# Design review: a nanobody against a DUF2249 domain-containing protein

Target, a DUF2249 domain-containing protein from an Alphaproteobacteria bacterium: MTIEAQISTGEDGRPRINTIGMEPPGPFVAIMGWIEANPDATEVIVSLERDPVYLFPELNEIDWDWDYLNEAPGNIELHLKRLSA

Starting binder, a 125-residue nanobody (VHH): EVQLLESGGGLVQPGGSLRLSCAASGRNARVNYMGWFRQAPGKGREFVATIMRVFGPTYYGDSVKGRFTISRDNSKNTAYLQMNSLRAEDTAVYYCAATKRYLFTVTRPEEYDYWGQGTQVTVSS

Backbone model:
């Protein structure tokens, strides 16, 4: 638990969460915690080492969706999007 | 409002066992962590154990590792603490605690939003 997620804004203006280097459940906590702390946010790009299968049901519960931008093992990238109400 | 309903305390001899239960109820009672802290007379609240709803990881205080086991039945929104090989120093009021937050640090009482009334566990010959 010594590695924390890196939060940044990309050159495209989109928020980014880099969880590479974190052990489970660290990436999950970082992503879900960020969404909780940013209730006005509509999207975020996340980087992960492992396919985050446990994340997707939790995103559904809060009306967020996802697309893979990269599926390479060890370097997965997701575009998370809040579904419009 | 989440309410925590505790049971299972009591008096037991050293080396004995007890099982504590904590059920979360109320509107929106789906919590991300459920666990226990304990408080002996004259001491602060000590972290005992907690379990995460997602993934199911468990976390234990150093003084109870190997002797206590925390588990959760998500269909009943209930956590259980099996306490084996009990010692006099385990004597305390045990408080169930829960939070809806996503936590990196799970061992601090200030991170938990909901608390039970506490149940006495007394280990005495």
């Amino acid at each position: 638990m010594t590695i924390e997620a890196q939060i940044s804004t990309g050159e495209d203006g989109r928020p980014r969460i880099n969880t590479i280097g974190m052990e489970p459940p660290g990436p999950f906590v970082a992503i879900m915690g960020w969404i909780e702390a940013n209730p006005d946010a509509t999207e975020v790009i996340v980087s992960l080492e492992r396919d985050p299968v446990y994340l997707f049901p939790e995103l559904n519960e809060i009306d967020w969706d996802w697309d893979y931008l990269n599926e390479a093992p060890g370097n997965i990238e997701l575009h998370l999007k809040r579904l419009s109400a | 409002e989440v309410q925590l309903l505790e049971s299972g305390g009591g008096l037991v001899q050293p080396g004995g066992s007890l099982r504590l239960s904590c059920a979360a109820s109320g509107r929106n009672a789906r919590v991300n962590y459920m666990g226990w802290f304990r408080q002996a007379p004259g001491k602060g609240r000590e972290f005992v154990a907690t379990i995460m709803r997602v993934f199911g990881p468990t976390y234990y205080g150093d003084s109870v590792k190997g002797r206590f086991t925390i588990s959760r039945d998500n269909s009943k929104n209930t956590a259980y603490l099996q306490m084996n090989s009990l010692r006099a120093e385990d004597t305390a009021v045990y408080y169930c605690a829960a939070t809806k937050r996503y936590l990196f640090t799970v061992t601090r009482p200030e991170e938990y939003d909901y608390w039970g009334q506490g149940t006495q566990v007394t280990v005495s010959s």

The starting design covered a largely hydrophobic, helical patch of the target, with a loop proline and acidic residues beside it. In CDR2, binder M52, V54 and F55 gathered around target F28, with neighbouring contacts to target P25, Y54 and E58. In CDR3, binder Y102 lay against target F28, M32 and G33, and binder F104 against target M22, G26, V29 and A30. Binder R53 formed a salt bridge with target E58, and binder R30 with target E58 and E61.

All structures and outcomes here were computed by comparing predicted complexes, and none was measured. Each trial altered the baseline, meaning the best design up to that point. Substitutions are always in the binder, which is numbered sequentially rather than by an antibody scheme.

## 1. M52L and T107V

Combining M52L in CDR2 with T107V in CDR3 gave a predicted loss. Binder M52 had rested on target P25 and F28, while T107 had no consistent partner. The variant could not be placed confidently, so neither the shorter, branched leucine nor the removal of threonine's hydroxyl could be singled out. The starting design remained the baseline.

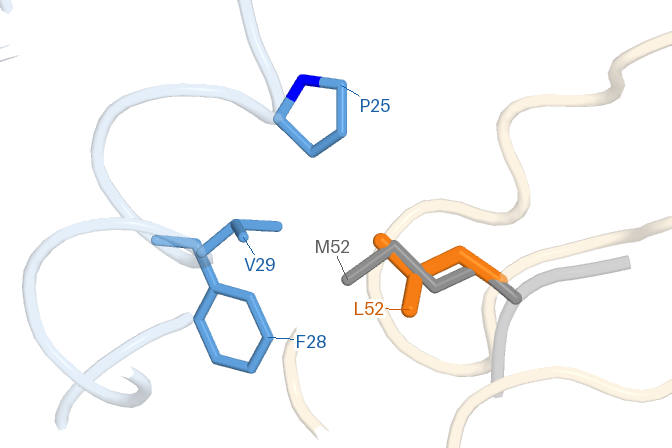
M52L is shown near target P25, F28 and V29, with the old side chain gray, the new one orange and target residues blue. In every panel, a dashed line is a polar contact in that particular model; only those that persist from model to model count as bonds in the text.

## 2. R53S and F55T

R53S with F55T was predicted to diminish binding sharply. Binder R53 had paired with target E58, and binder F55 had covered target P25, F28 and Y54. No reliable binding mode emerged. Small polar side chains probably replaced neither the charge nor the hydrophobic cover, though their shares of the loss were unknown. Both were dropped.

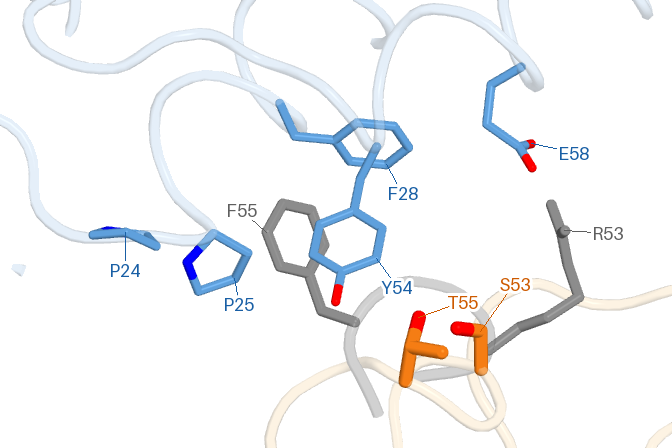
F55T and R53S are shown near target P25, F28, Y54 and E58, with the variant laid onto the earlier design's pose.

## 3. M52F and R101N

M52F and R101N together underperformed badly in silico, and the variant's position on the target was uncertain. A rigid ring may have fitted poorly where flexible M52 had met target P25 and F28. However, the CDR3 change also removed a positive charge that had grazed target E36, so the cause stayed open. Neither was kept.

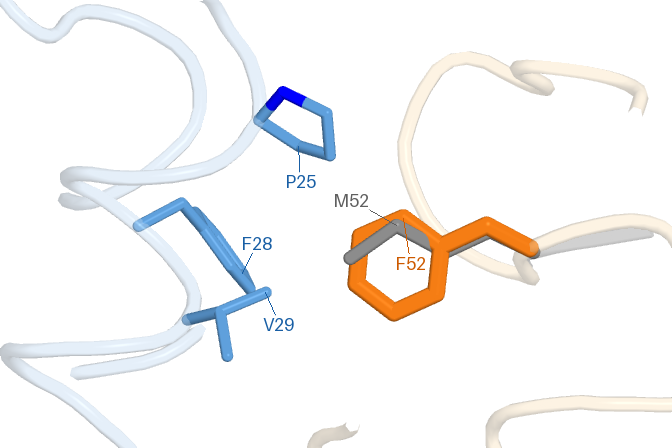
M52F is shown beside target P25, F28 and V29.

## 4. V54R

V54R, in CDR2, was expected to hurt. The binder's valine had packed against target F28 and E58. Although arginine might seem a natural partner for that glutamate, the variant had no dependable placement. The spot may suit a compact hydrophobic group better than a long, charged one, and valine stayed.

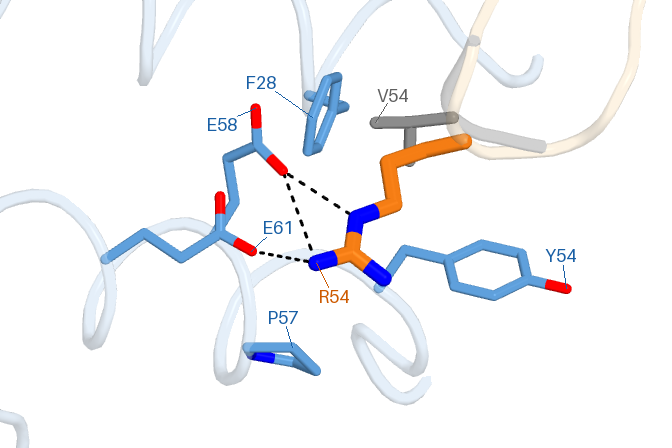
V54R is shown among target F28, Y54, E58 and E61.

## 5. V54F and Y102W

The pair V54F and Y102W brought a large predicted loss. Binder V54 and Y102 had both touched target F28, with Y102 also reaching target M32 and G33. Enlarging both may have crowded this shared surface, but no convincing complex was available to show it. The baseline was unchanged.

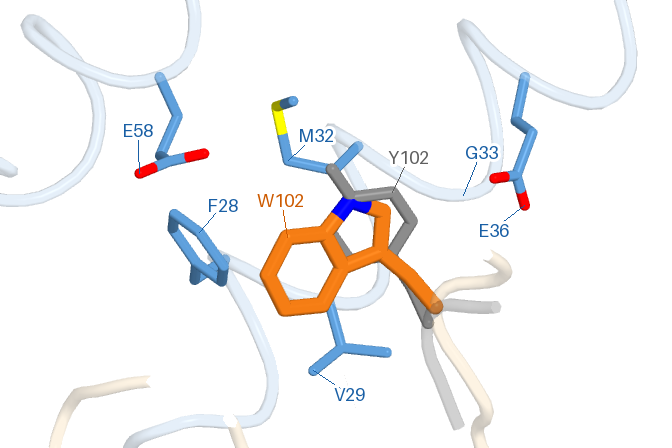
Y102W is shown with target F28, M32, G33, E36 and E58.

## 6. M52L and F55M

M52L with F55M was predicted to boost binding. Binder L52 kept the contact with target P25, and M55 those with target P25 and Y54, but both let go of target F28. Binder R30 also lost its salt bridge to target E58 and its packing on E61, and binder F104 left target G26.

These lost contacts did not explain the gain, though a flexible methionine may have settled more easily than a ring. Since M52L had also appeared in trial 1, its effect could not be read from either pair alone. Both substitutions entered the baseline.

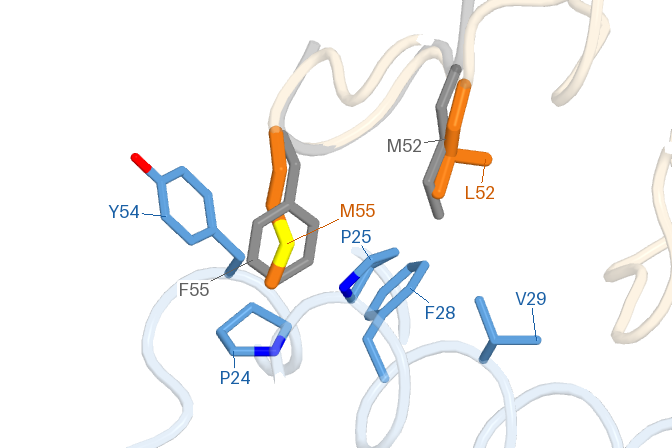
F55M and M52L are shown against target P25, F28, V29 and Y54.

## 7. R53H

On its own, R53H was predicted to destabilize the complex severely. The binder's arginine had formed a salt bridge with target E58, and the histidine variant found no trustworthy orientation. Histidine is shorter and mostly neutral at physiological pH, which suggested that reach and positive charge mattered here. Arginine was retained.

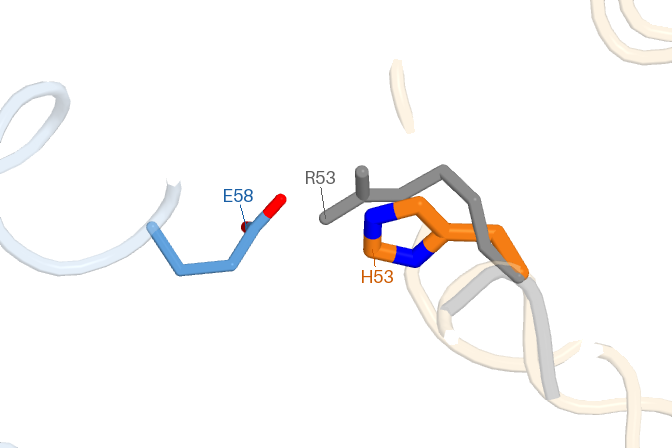
R53H is shown next to target E58.

## 8. P57V and L103K

P57V in CDR2 and L103K in CDR3 underperformed in silico. Valine packed on target P25 as the binder's proline had, and lysine only brushed target V29, like the leucine before it. Binder F104 even regained target G26. The contacts offered no clear reason for the decline, and the pair was set aside.

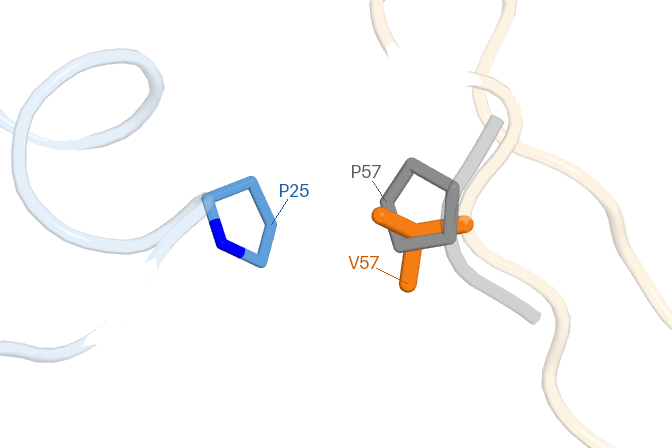
P57V is shown beside target P25.

## 9. R53H and P57T

A predicted loss followed R53H with P57T. Binder T57 still met target P25, but H53 gave up the salt bridge to target E58 and made no lasting contact. Binder R30 picked up E58 instead, which may explain why the loss was smaller than with R53H alone. The baseline stood.

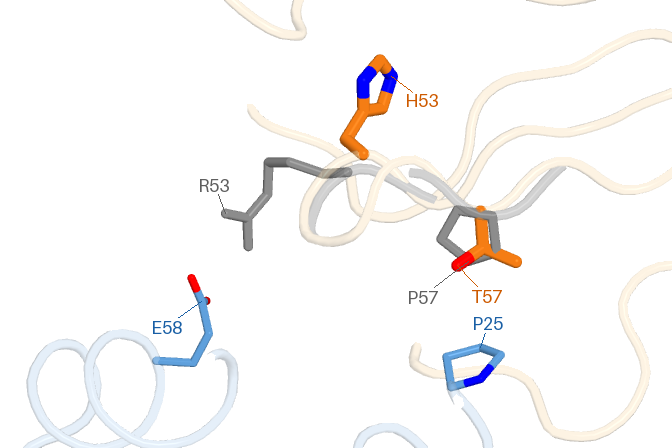
P57T and R53H are shown with target P25 and E58.

## 10. P57A and R108P

P57A and R108P together were expected to help. Binder A57 preserved the packing on target P25, and CDR3 position 108 had no stable target contact before or after. The benefit may have come from loop shape, since one proline's backbone constraint was removed and another's added. Neither could be credited alone, and both were carried forward.

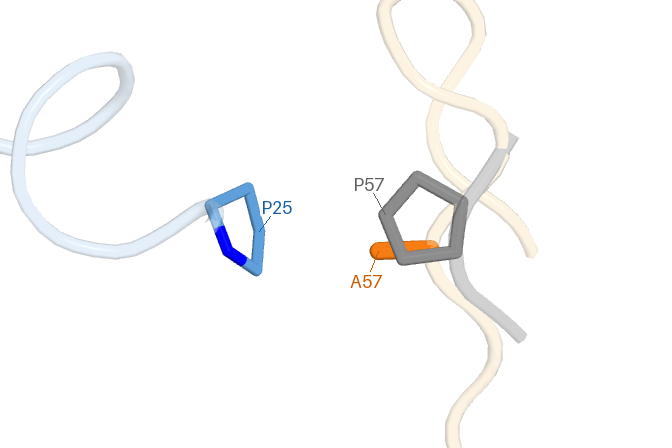
P57A is shown next to target P25.

## 11. L52F and Y102D

L52F with Y102D produced a steep predicted loss and no well-defined complex. Binder L52 had contacted target P25. In this baseline, binder Y102 had packed on target F28 and M32 and made a backbone hydrogen bond to target E36. Aspartate removed the ring and put a negative charge near an acidic surface, a plausible penalty, but phenylalanine at 52 had also featured in a large loss in trial 3. Both were discarded.

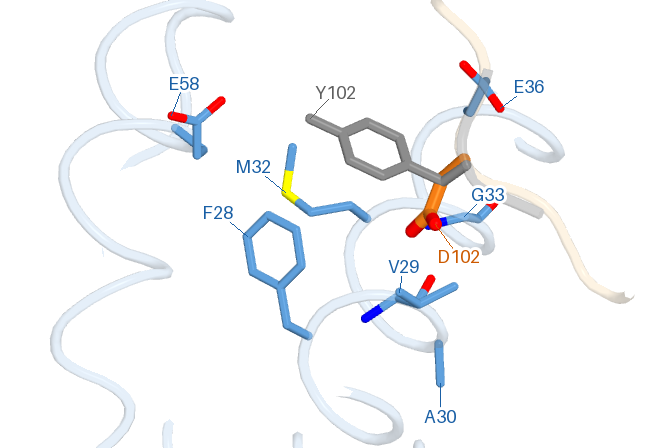
Y102D is shown near target F28, M32, E36 and E58, with the variant laid onto the earlier design's pose.

## 12. A57I and F104H

Introducing A57I and F104H was predicted to diminish binding. Binder I57 kept alanine's contact with target P25. Binder F104 had by now shifted onto target E4, whereas the more polar histidine only skimmed target E4 and V29. Binder Y102 also lost its backbone hydrogen bond to target E36. Looser CDR3 packing was a possible cause, although added bulk at 57 could have contributed. Neither substitution was adopted.

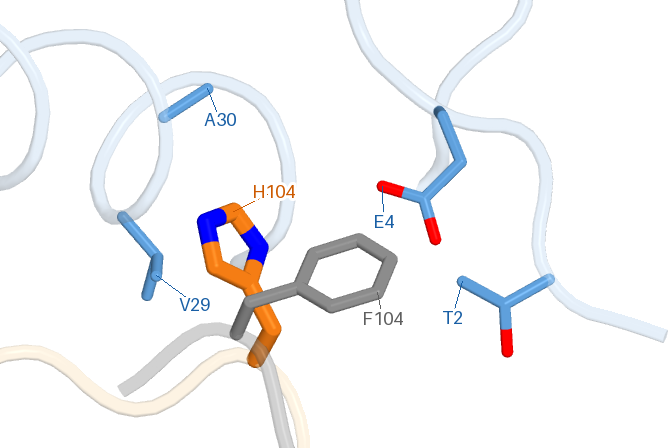
F104H is shown among target T2, E4, V29 and A30.

## 13. L52N

L52N was expected to hurt considerably. Binder L52 had sat against target P25, and with asparagine the nanobody could not be positioned with confidence. Because the two side chains are similar in size, polarity was the likely problem: an amide is a poor partner for proline's nonpolar ring. Leucine stayed.

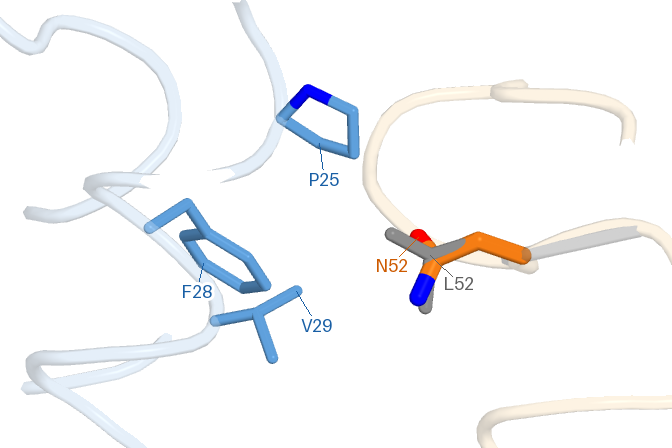
L52N is shown near target P25, F28 and V29, with the variant laid onto the earlier design's pose.

## 14. L52M

The reversion L52M underperformed in silico. Methionine touched target F28 as well as P25, while leucine had touched only P25, so the wider contact brought no benefit. This isolated comparison favored leucine in the current background, perhaps because it is hydrophobic yet more compact and less flexible. L52 remained in the baseline.

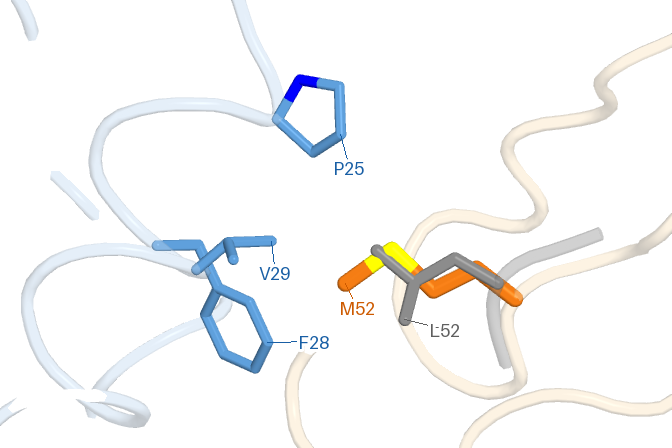
L52M is shown against target P25, F28 and V29.

## 15. M55F and F104H

M55F with F104H was predicted to destabilize the complex markedly. Binder F55 met target P25, F28 and Y54, just as M55 did in this baseline. Binder H104 kept only a faint touch on target E4, where phenylalanine had packed, and binder R30 gained a salt bridge to target E58. These modest shifts did not account for so large a drop. The pair was rejected.

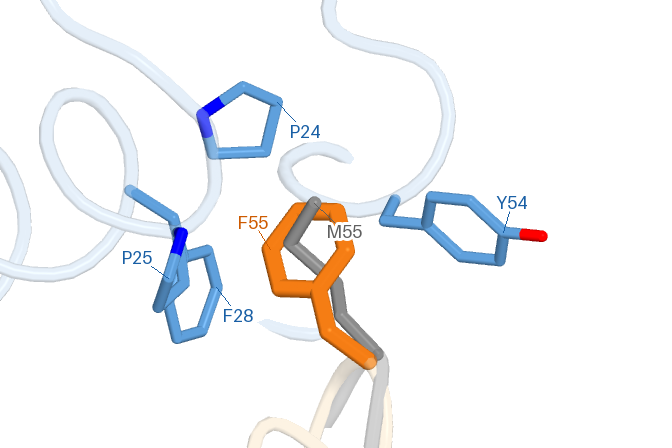
M55F is shown with target P24, P25, F28 and Y54.

## 16. P109A

P109A, in CDR3, yielded a predicted gain. Neither proline nor alanine held a contact with the target, yet the interface grew elsewhere. Binder F104 packed on target I3 and formed a backbone-to-backbone hydrogen bond with it, and binder framework residue F47 packed on target M1. Removing proline's constraint probably let CDR3 adjust to the target's N-terminal segment. This variant became the baseline.

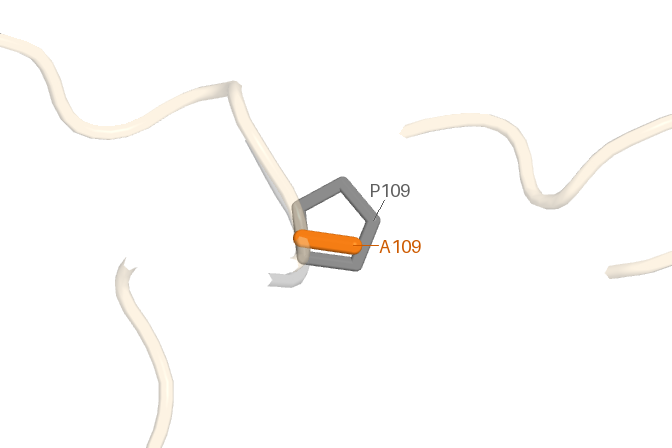
P109A is shown with no target residue close enough to be drawn.

## 17. R101F and Y102F

Making R101F and Y102F together was predicted to diminish binding greatly. Binder position 101 stayed at the fringe of target E36. Binder F102 kept tyrosine's packing on target F28, M32 and E36 and the backbone hydrogen bond to E36, but lost a hydrogen bond to target E58, as expected without the hydroxyl.

The contacts of binder F47 and F104 with target M1 and I3 disappeared too. The missing hydroxyl may have mattered, but so may the lost charge at 101. Neither change was kept.

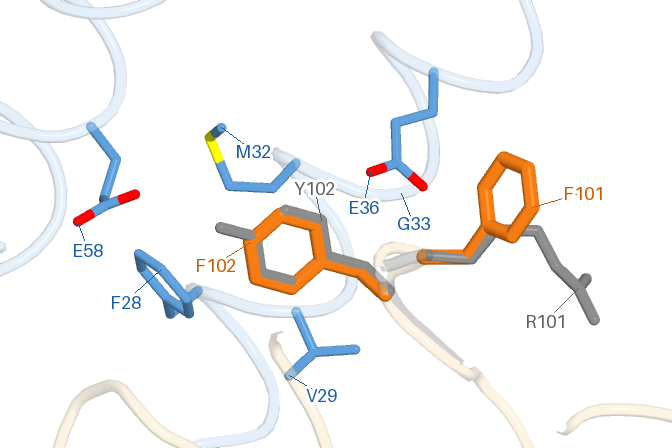
Y102F and R101F are shown near target F28, M32, E36 and E58.

## 18. M55F and A57P

Restoring two starting residues, through M55F and A57P, led to a heavy predicted loss. Binder F55 held target P25 and Y54 but lost methionine's contact with F28, while binder P57 stayed on target P25. Binder F47 and F104 lost their contacts with target M1 and I3. Stiffer residues in CDR2 may have altered how the whole nanobody sat, though the two effects could not be separated. The baseline kept M55 and A57.

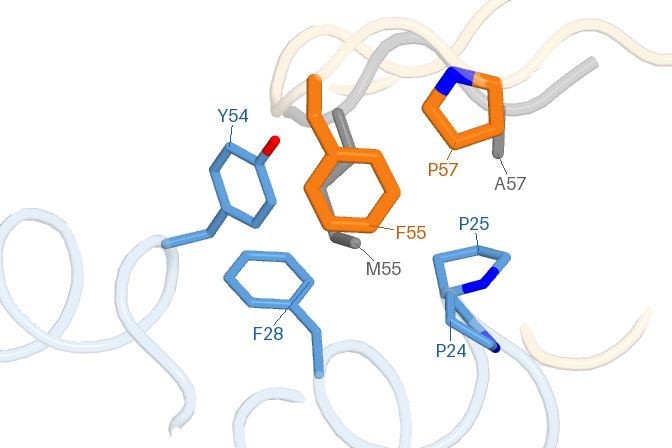
M55F and A57P are shown beside target P24, P25, F28 and Y54.

## 19. R30N and Y33S

The CDR1 substitutions R30N and Y33S underperformed by a wide margin in silico, leaving the binding mode unresolved. Binder R30 had formed a salt bridge with target E61, which neutral asparagine could not reproduce. Binder Y33 had only grazed target V29, but its ring may have supported the neighbouring loops. Either could have been responsible, and both were dropped.

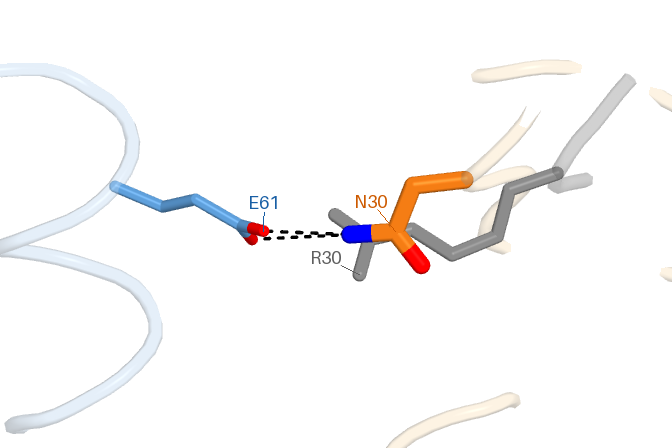
R30N is shown near target E61.

## The final design and what this target wants

The best design came from trial 16 and carried M52L, F55M, P57A, R108P and P109A. It far outperformed the start in silico, although its predicted interface was only moderately confident.

Final sequence: EVQLLESGGGLVQPGGSLRLSCAASGRNARVNYMGWFRQAPGKGREFVATILRVMGATYYGDSVKGRFTISRDNSKNTAYLQMNSLRAEDTAVYYCAATKRYLFTVTPAEEYDYWGQGTQVTVSS

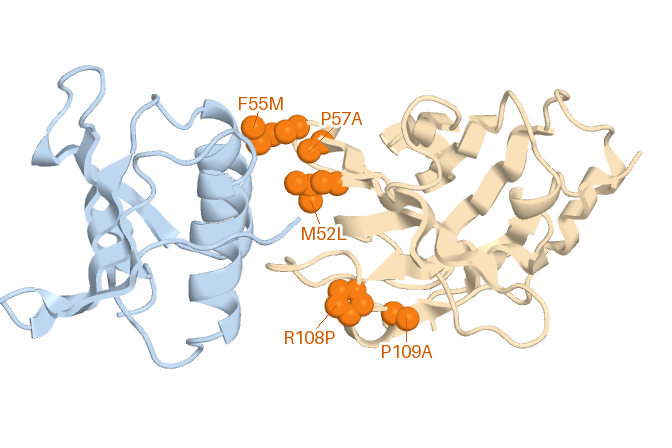
The whole final complex is shown with the target pale blue, the binder pale orange and the side chains that differ from the start as orange spheres.

The predictions favored moderately sized hydrophobic side chains over target P25, F28 and Y54, supplied by binder L52, V54, M55 and A57. Leucine at 52 beat both methionine and asparagine in single substitutions, and valine at 54 beat arginine. Support for M55 and A57 came only from paired changes. Every variant that introduced phenylalanine at 52, 54 or 55 fared much worse, though always alongside another substitution.

At the acidic edge, the predictions favored long, positive side chains: binder R53 for target E58 and, less directly tested, binder R30 for target E61. Tyrosine suited binder position 102, with its ring on target F28 and M32 and a hydrogen bond to target E58. Binder F104 packed on target I3 and G33, while binder F47, Y59, V106 and T107 surrounded target M1. Those N-terminal contacts deserve caution, because chain ends are often mobile.

The predictions argued against polar residues at binder position 52, against removing the charge at 53, and, more tentatively, against replacing Y102 or F104. They also favored attention to loop residues outside the interface, since alanine at 109 improved the modelled complex without a contact of its own.